Biochemist: The target is a bacterial KOW domain-containing protein, possibly just one domain of it: MAPGALADSEVEDVLRRVDAAAVEPRPKLVFAVGQKVKIVDGPFRDFTGTVEEFNPERSRVKVSLSIFGRPVPVVLEPVQLEAA

The starting binder is a nanobody, numbered sequentially along its chain: QVQLVESGGGLAQAGGSLRLSCAASGRTSSIVLYAWFRQPPGKEREFVAAGFRRSDATYYADSVKGRFTISRDNAKNTVYLQMNSLKPEDTAVYYCAAAARPAGSPTEFESYWGQGTQVTVSS

The two are predicted to dock like this:
């Protein structure tokens, strides 16, 4: 695996998900204000949060992370998120 | 299993600077993310800045962006908040926080808080 690539267990998990959804890929991501999401890429990986704002034209999603018991607002790309 | 202790608070003049430190101890290798929060008099605790143990990514509240800088020294298990161009509205108790990933549990995070340090900015 090339440096900076996913770990072997992460690659296996991605392949398993692809197999489960092999009939119809889901490339378009749409997020609603108030939707709960999980971060799947980047330094916030594995944190969860709530969508505060979604700007699909700029590929930006403002998410309030669910940590510390207080809002932590971050701006992420839609591809970094999945529905929780 | 993580303890956080803030220091460096005090009294500053408007336009001045202070540097806060947060020393972490215990299972510090489990820390993923550091954060600074503050609680102004009579208001709720609010986010100030965040940084990561293993990444140079940083995030700031709009009210402090360009004036405050979060940094870390992993060898000393210490995170810093450099506060420049201070304003009276920066008066608050500042809290250090850390999110840690417990051993054997990659999907859950535990939050830890320091005791807080008072920052007072006079006109």
């Amino acid at each position: 695996m090339a440096p900076g690539a996913l770990a072997d267990s992460e690659v296996e998990d991605v392949l398993r998900r692809v197999d489960a959804a092999a009939v119809e890929p889901r490339p378009k991501l749409v997020f609603a204000v108030g939707q709960k999401v999980k971060i799947v890429d980047g330094p916030f990986r594995d944190f969860t949060g709530t969508v505060e704002e979604f700007n699909p034209e700029r590929s930006r999603v403002k998410v309030s992370l669910s940590i510390f018991g207080r809002p932590v607002p971050v701006v992420l790309e839609p591809v970094q998120l999945e529905a929780a | 299993q993580v303890q956080l202790v803030e220091s460096g608070g005090g009294l500053a003049q408007a336009g001045g600077s202070l540097r806060l430190s947060c020393a972490a101890s215990g299972r510090t290798s489990s820390i993923v993310l550091y954060a600074w929060f503050r609680q102004p008099p009579g208001k709720e605790r609010e986010f100030v800045a965040a940084g990561f143990r293993r990444s140079d990514a940083t995030y700031y509240a709009d009210s402090v962006k360009g004036r405050f800088t979060i940094s870390r020294d992993n060898a000393k298990n210490t995170v810093y908040l450099q506060m420049n161009s201070l304003k009276p509205e920066d008066t608050a108790v500042y809290y250090c926080a850390a999110a840690a990933r417990p051993a054997g549990s990659p999907t859950e995070f535990e939050s830890y808080w320091g005791q807080g340090t008072q920052v007072t900015v006079s006109s």

How does it sit?

Structural biologist: It covers a hydrophobic patch around target F44, F47 and F68. Binder L33 touches all of these, while A35, F37, A97, A99 and W113 help enclose F68. At the edge, binder R101 forms a salt bridge with target D46. All structures and effects here are computed from structure predictions, not measured.

Biochemist: The first candidate is L33F, at that central CDR1 leucine. Does predicted binding improve?

Structural biologist: No, it declines, and no reliable pose emerges. A ring may be too bulky between the target's phenylalanines.

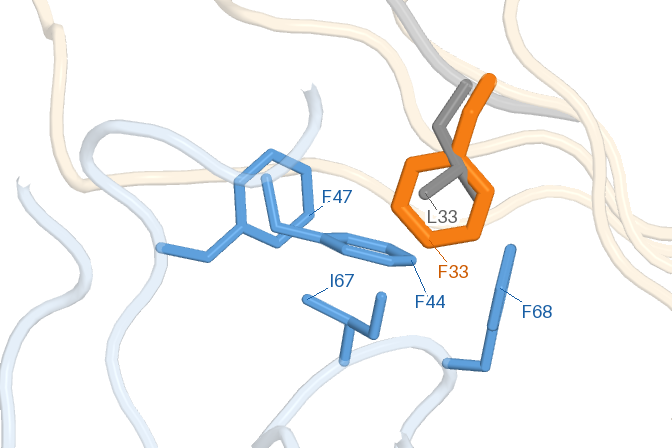
L33F beside target F44, F47 and F68, with the old side chain gray, the new one orange and target residues blue. Each close-up shows one of several predicted models, with close polar atoms joined by dashes; the text goes by what most predictions agree on, which may be fewer bonds.

Biochemist: In CDR2, F52 rests on target P43 and F44. Does F52Q push predicted affinity up or down?

Structural biologist: Up, by a lot. Glutamine still touches P43 and hydrogen-bonds to the target backbone at G42 and P43, while binder A50 reaches target F44. A slimmer, polar side chain probably lets this loop settle closer. This becomes the working design.

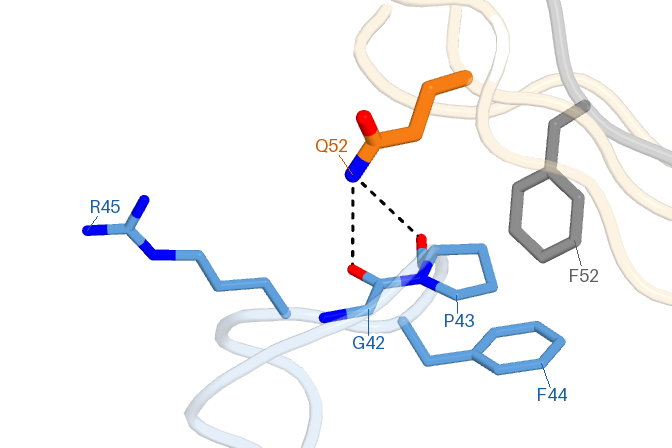
F52Q with target G42, P43 and F44.

Biochemist: Q52F trades those hydrogen bonds for the ring again, and S111D replaces a CDR3 serine bonded to the backbone of target F68. Is this candidate expected to bind less well?

Structural biologist: Yes, much less well, with no dependable pose. The reversal presumably forfeits the earlier gain, and a charge beside F68 may add to the cost.

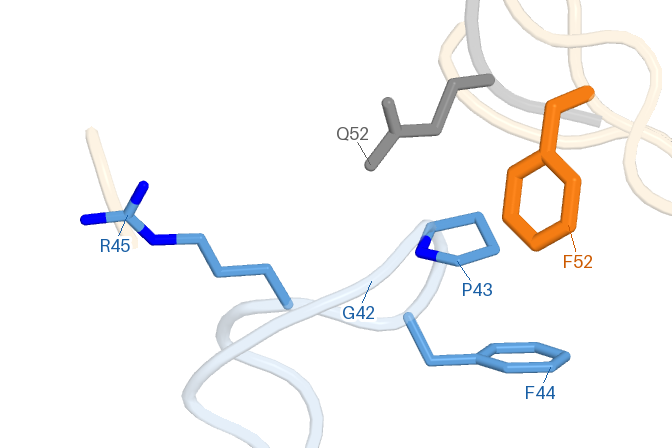
Q52F with target G42, P43 and F44.

Biochemist: Next come Y59R and A98T. In CDR2, Y59 lies on target F44 and V74 and bonds to the V75 backbone; A98 grazes target F68. Is that a predicted downgrade?

Structural biologist: Yes. T98 remains peripheral. R59 keeps the backbone bond and adds one to target Q80, but leaves V74 and approaches the like-charged target R60. Repulsion and lost ring packing could both contribute.

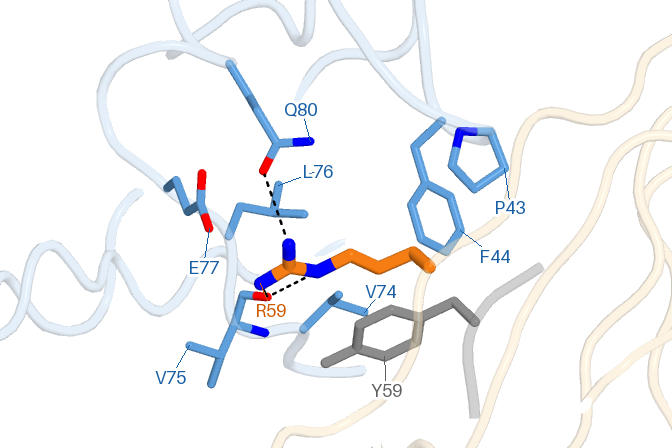
Y59R with target F44, V74, V75 and Q80.

Biochemist: A50G and A97G remove methyl groups resting on target F44 and F68, respectively. Does modelled binding improve?

Structural biologist: No, it falls. G50 has no stable contact and G97 only brushes F68. Those methyls probably fill small gaps, though glycine may also loosen the binder's backbone.

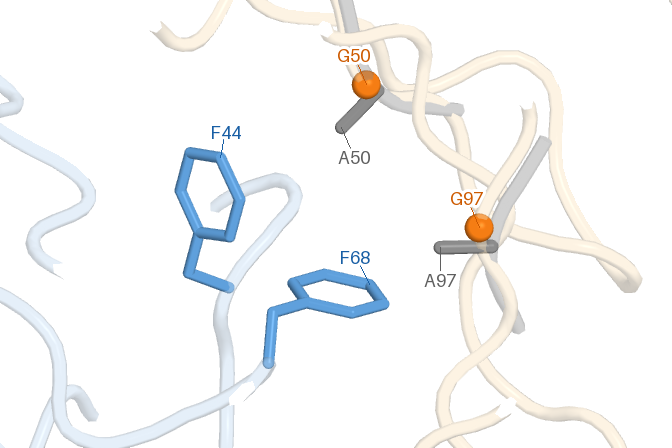
A97G and A50G with target F44 and F68.

Biochemist: F109 in CDR3 leans on target D46 and F47. Which way does F109Y move predicted affinity?

Structural biologist: Neither way, it seems. Tyrosine stays on target F47, exchanges D46 for I67, and bonds to the S66 and I67 backbone. Those bonds may merely repay the cost of shedding water. We keep F109.

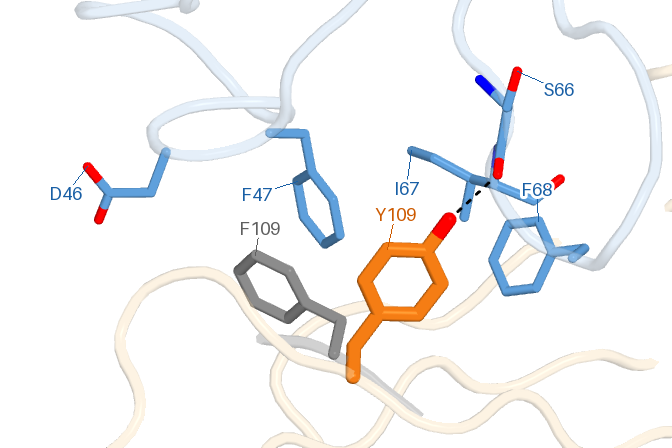
F109Y with target D46, F47, S66 and I67.

Biochemist: Q52S and A57G shorten CDR2 residues touching target P43, including the glutamine that bonds to the backbone there. Would predicted binding be weaker?

Structural biologist: No, stronger. S52 touches P43 without those bonds, G57 barely reaches it, and binder L33 now meets it too. Room around the proline may matter more than hydrogen bonding. Both mutations enter the working design.

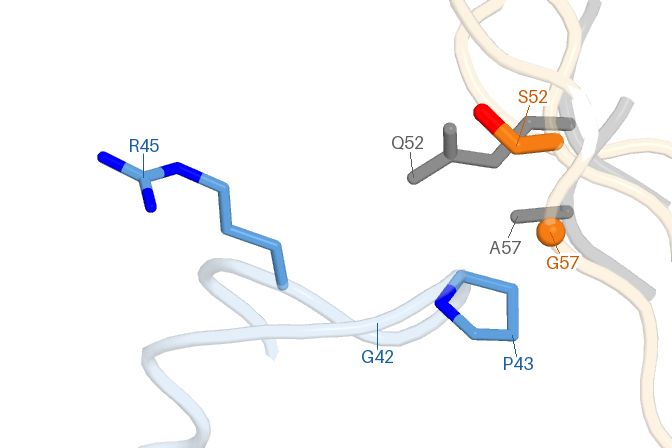
Q52S and A57G with target G42, P43 and R45.

Biochemist: S52T enlarges that serine on target P43, and R101S removes the CDR3 arginine paired with target D46. Do the predictions make this a downgrade?

Structural biologist: Yes, a large one. T52 still touches P43, but S101 makes no lasting contact. I suspect the missing salt bridge, although threonine's contribution isn't isolated.

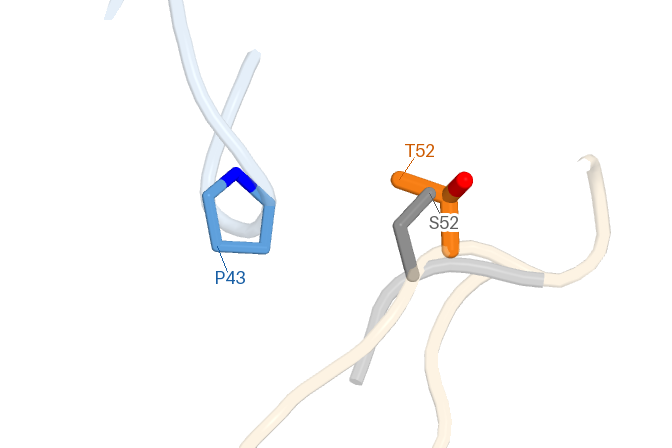
S52T with target P43.

Biochemist: R101K changes that same partner of target D46, and S111Y replaces the serine bonded to target F68. Is computed binding improved?

Structural biologist: Yes. Lysine preserves the salt bridge. Tyrosine gives up the backbone bond but spreads over target F47, I67 and F68, plausibly burying more hydrophobic surface. Both mutations are carried forward.

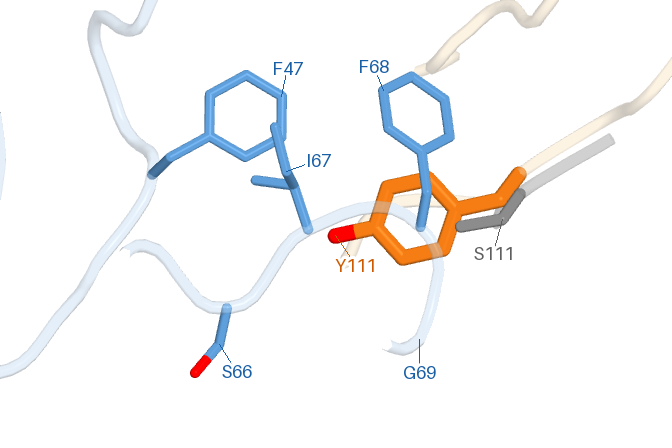
S111Y with target F47, I67 and F68.

Biochemist: S52L alters the contact with target P43, and Y111N replaces that ring on target F47, I67 and F68. Up or down for predicted affinity?

Structural biologist: Sharply down, without a credible pose. Leucine could crowd the proline, and asparagine probably covers less of the patch. Either might be responsible.

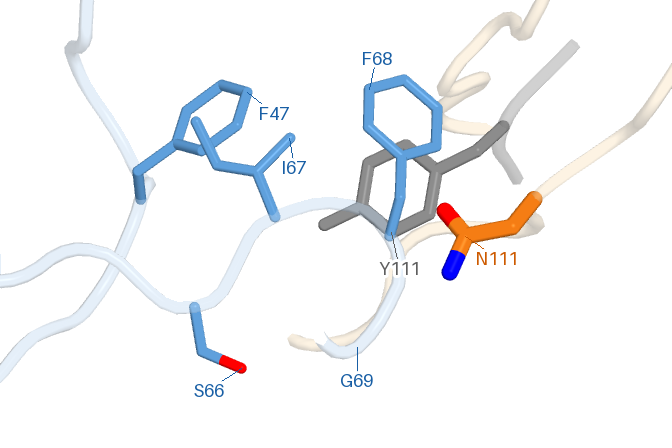
Y111N with target F47, I67 and F68.

Biochemist: Now L33F comes with F109L. L33 touches target P43, F44, F47 and F68, and F109 touches target D46 and F47. Is weaker binding expected?

Structural biologist: Yes, far weaker, and the binder can't be placed with confidence. That echoes L33F alone, so it says little about leucine at 109.

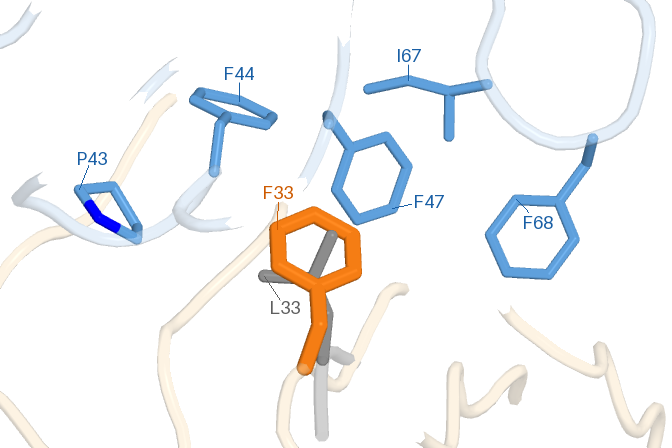
L33F with target P43, F44, F47 and F68.

Biochemist: Y111A, on its own, removes the ring covering target F47, I67 and F68. A predicted downgrade?

Structural biologist: Yes. Alanine reaches only F68. This single mutation supports the idea that tyrosine's broad coverage contributes.

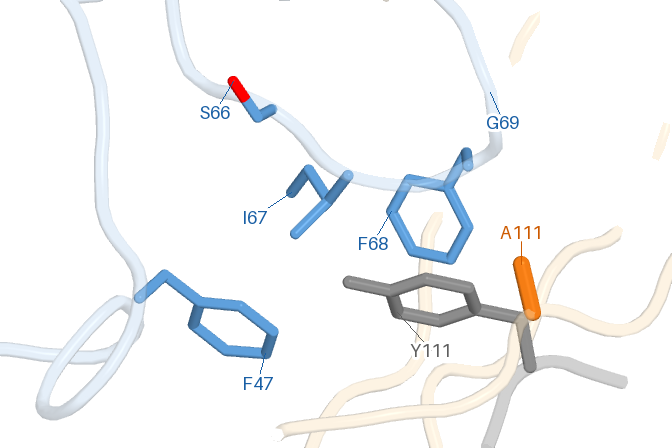
Y111A with target F47, I67 and F68.

Biochemist: A50G takes the methyl off target F44, while F109Y modifies the ring on target D46 and F47. Does predicted binding improve?

Structural biologist: No, it drops. G50 loses contact, Y109 holds only target F47, and the K101 salt bridge disappears. Since F109Y was neutral earlier, suspicion falls on A50G, though the background has changed.

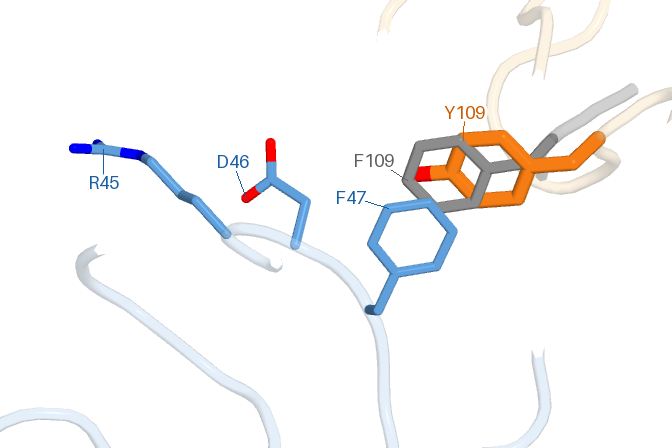
F109Y with target R45, D46 and F47.

Biochemist: In CDR3, A98 skims target F68, and A99 sits against target F47 and F68. Where do A98I and A99T send modelled affinity?

Structural biologist: A long way down. Both keep similar contacts, but binder K101 and F109 lose target D46, and binder L33 loses target P43. Branched side chains may shift the loop out of position.

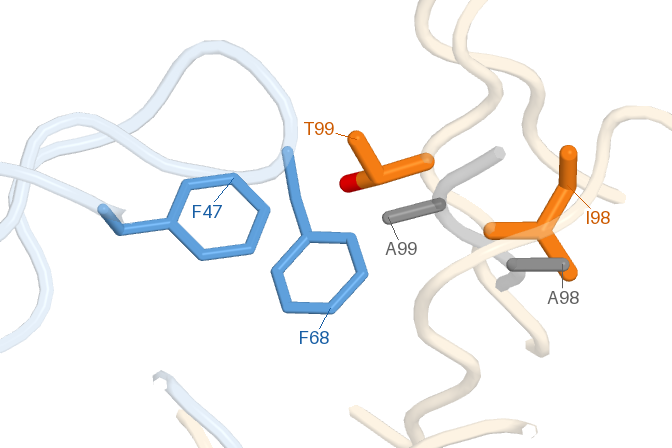
A99T and A98I with target F47 and F68.

Biochemist: L33I reshapes the leucine amid target P43, F44, F47 and F68, and Y111D replaces the tyrosine on target F47, I67 and F68. Should we expect poorer binding?

Structural biologist: Yes, much poorer. I33 swaps F68 for I67. D111 bonds to the F68 and G69 backbone but leaves target F47 and I67. Charge on this greasy patch is a likely cost, and isoleucine's shape may be another.

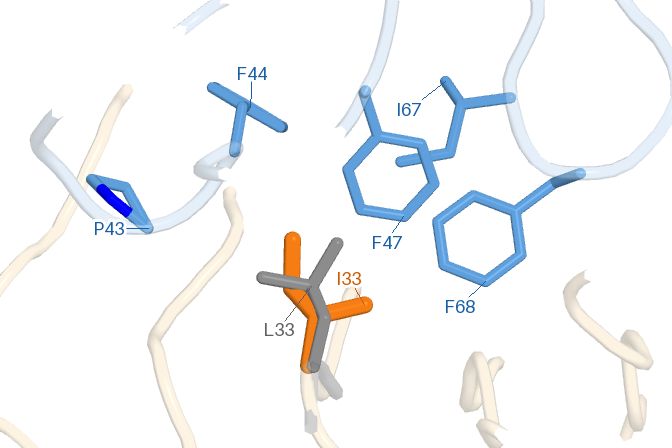
L33I with target F44, F47, I67 and F68.

Biochemist: G57 in CDR2 hardly reaches target P43. Is G57S a downgrade in the predictions?

Structural biologist: No, essentially a lateral move. Serine touches target G42 and P43 for no clear benefit, hinting that the earlier gain owed more to Q52S. Glycine stays.

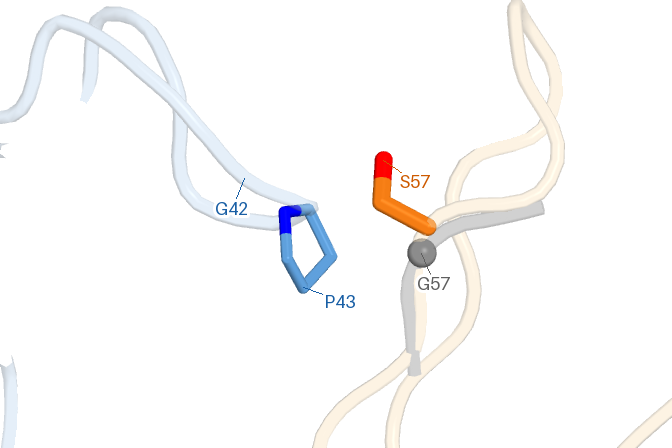
G57S with target G42 and P43.

Biochemist: G57T changes that same glycine, alongside R54E. In CDR2, R54 pairs with target D46 but lies near the like-charged target R45. Is predicted binding any better?

Structural biologist: No, it is on a par. T57 meets target G42 and P43, and E54 has no persistent contact. Losing an attraction and a repulsion together may cancel out. The working design is unchanged.

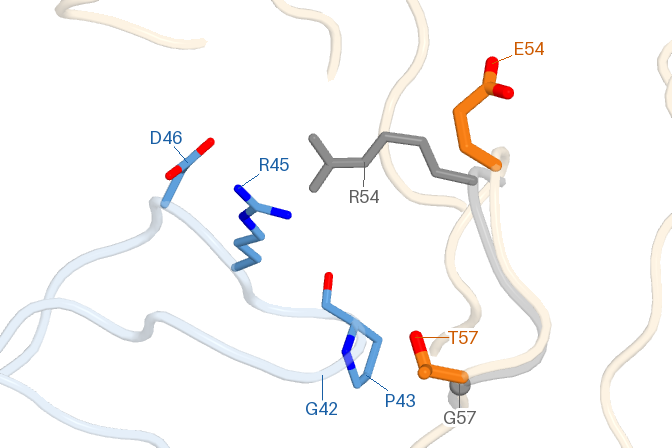
G57T and R54E with target G42, P43, R45 and D46.

Biochemist: Y59R now comes alone, replacing the tyrosine that lies on target F44 and V74 and bonds to V75. Does computed affinity rise or fall?

Structural biologist: It falls steeply, and no trustworthy pose remains. Arginine is unfavorable here even without A98T, probably because this hydrophobic surface suits a ring better than a charge.

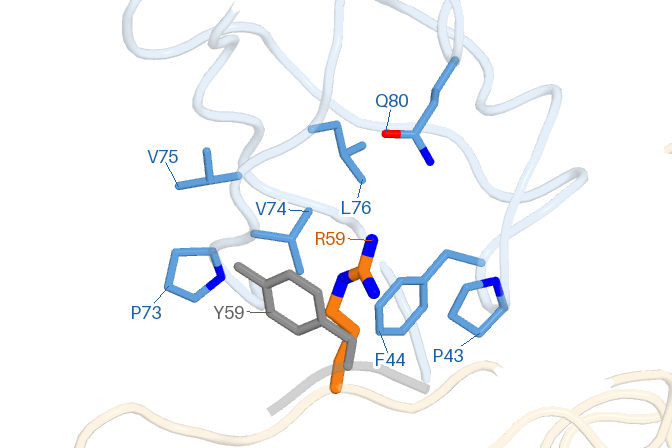
Y59R with target F44, V74 and V75.

Biochemist: A99V enlarges the alanine against target F47 and F68, while Y111L replaces the ring on those residues and I67. Would it bind less well, by prediction?

Structural biologist: Yes, far less well. V99 keeps its neighbors, but L111 touches only F68, and binder A97 loses F68. Crowding at 99 and reduced coverage at 111 are both plausible.

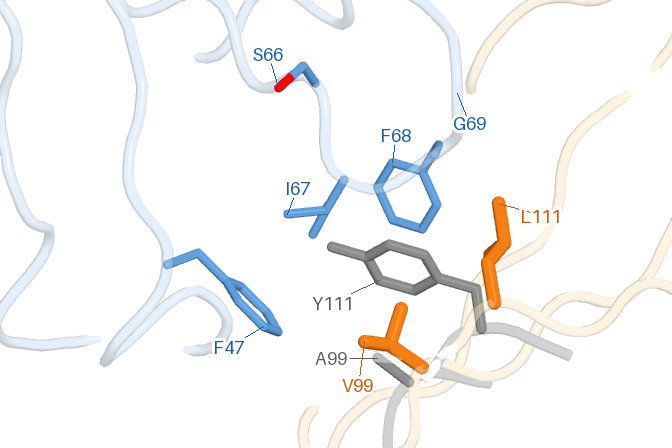
Y111L and A99V with target F47, I67 and F68.

Biochemist: Which design comes out best overall?

Structural biologist: The one carrying F52S, A57G, R101K and S111Y. It has a confidently modelled interface and is predicted to bind far better than the start: QVQLVESGGGLAQAGGSLRLSCAASGRTSSIVLYAWFRQPPGKEREFVAAGSRRSDGTYYADSVKGRFTISRDNAKNTVYLQMNSLKPEDTAVYYCAAAAKPAGSPTEFEYYWGQGTQVTVSS

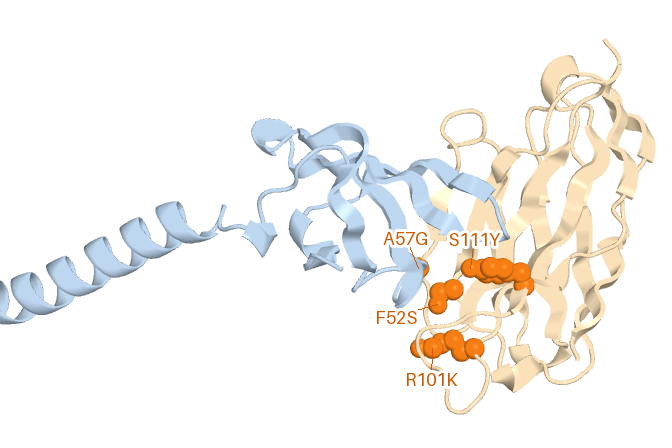
The final complex, with the target pale blue, the binder pale orange and side chains that differ from the start as orange spheres.

Biochemist: So what does this target want from a binder?

Structural biologist: The predictions favor closely fitted hydrophobic cover for target F44, F47 and F68. On the binder, that means leucine at 33, tyrosine at 59 and 111, and phenylalanine or tyrosine at 109, with framework F37 and W113 flanking target F68. They favor a small polar residue at 52, beside target P43, and arginine or lysine at 101 for target D46. Positions 54 and 57 appear more tolerant.

They disfavor rings at 33 and 52, arginine at 59, and stripping the ring from 111. Alanine looks safest at 50, 97, 98 and 99, and aspartate looks risky at 111, though that evidence comes from paired mutations. Extra hydrogen bonds are no guarantee of better predicted binding, so avoid trading hydrophobic fit for them.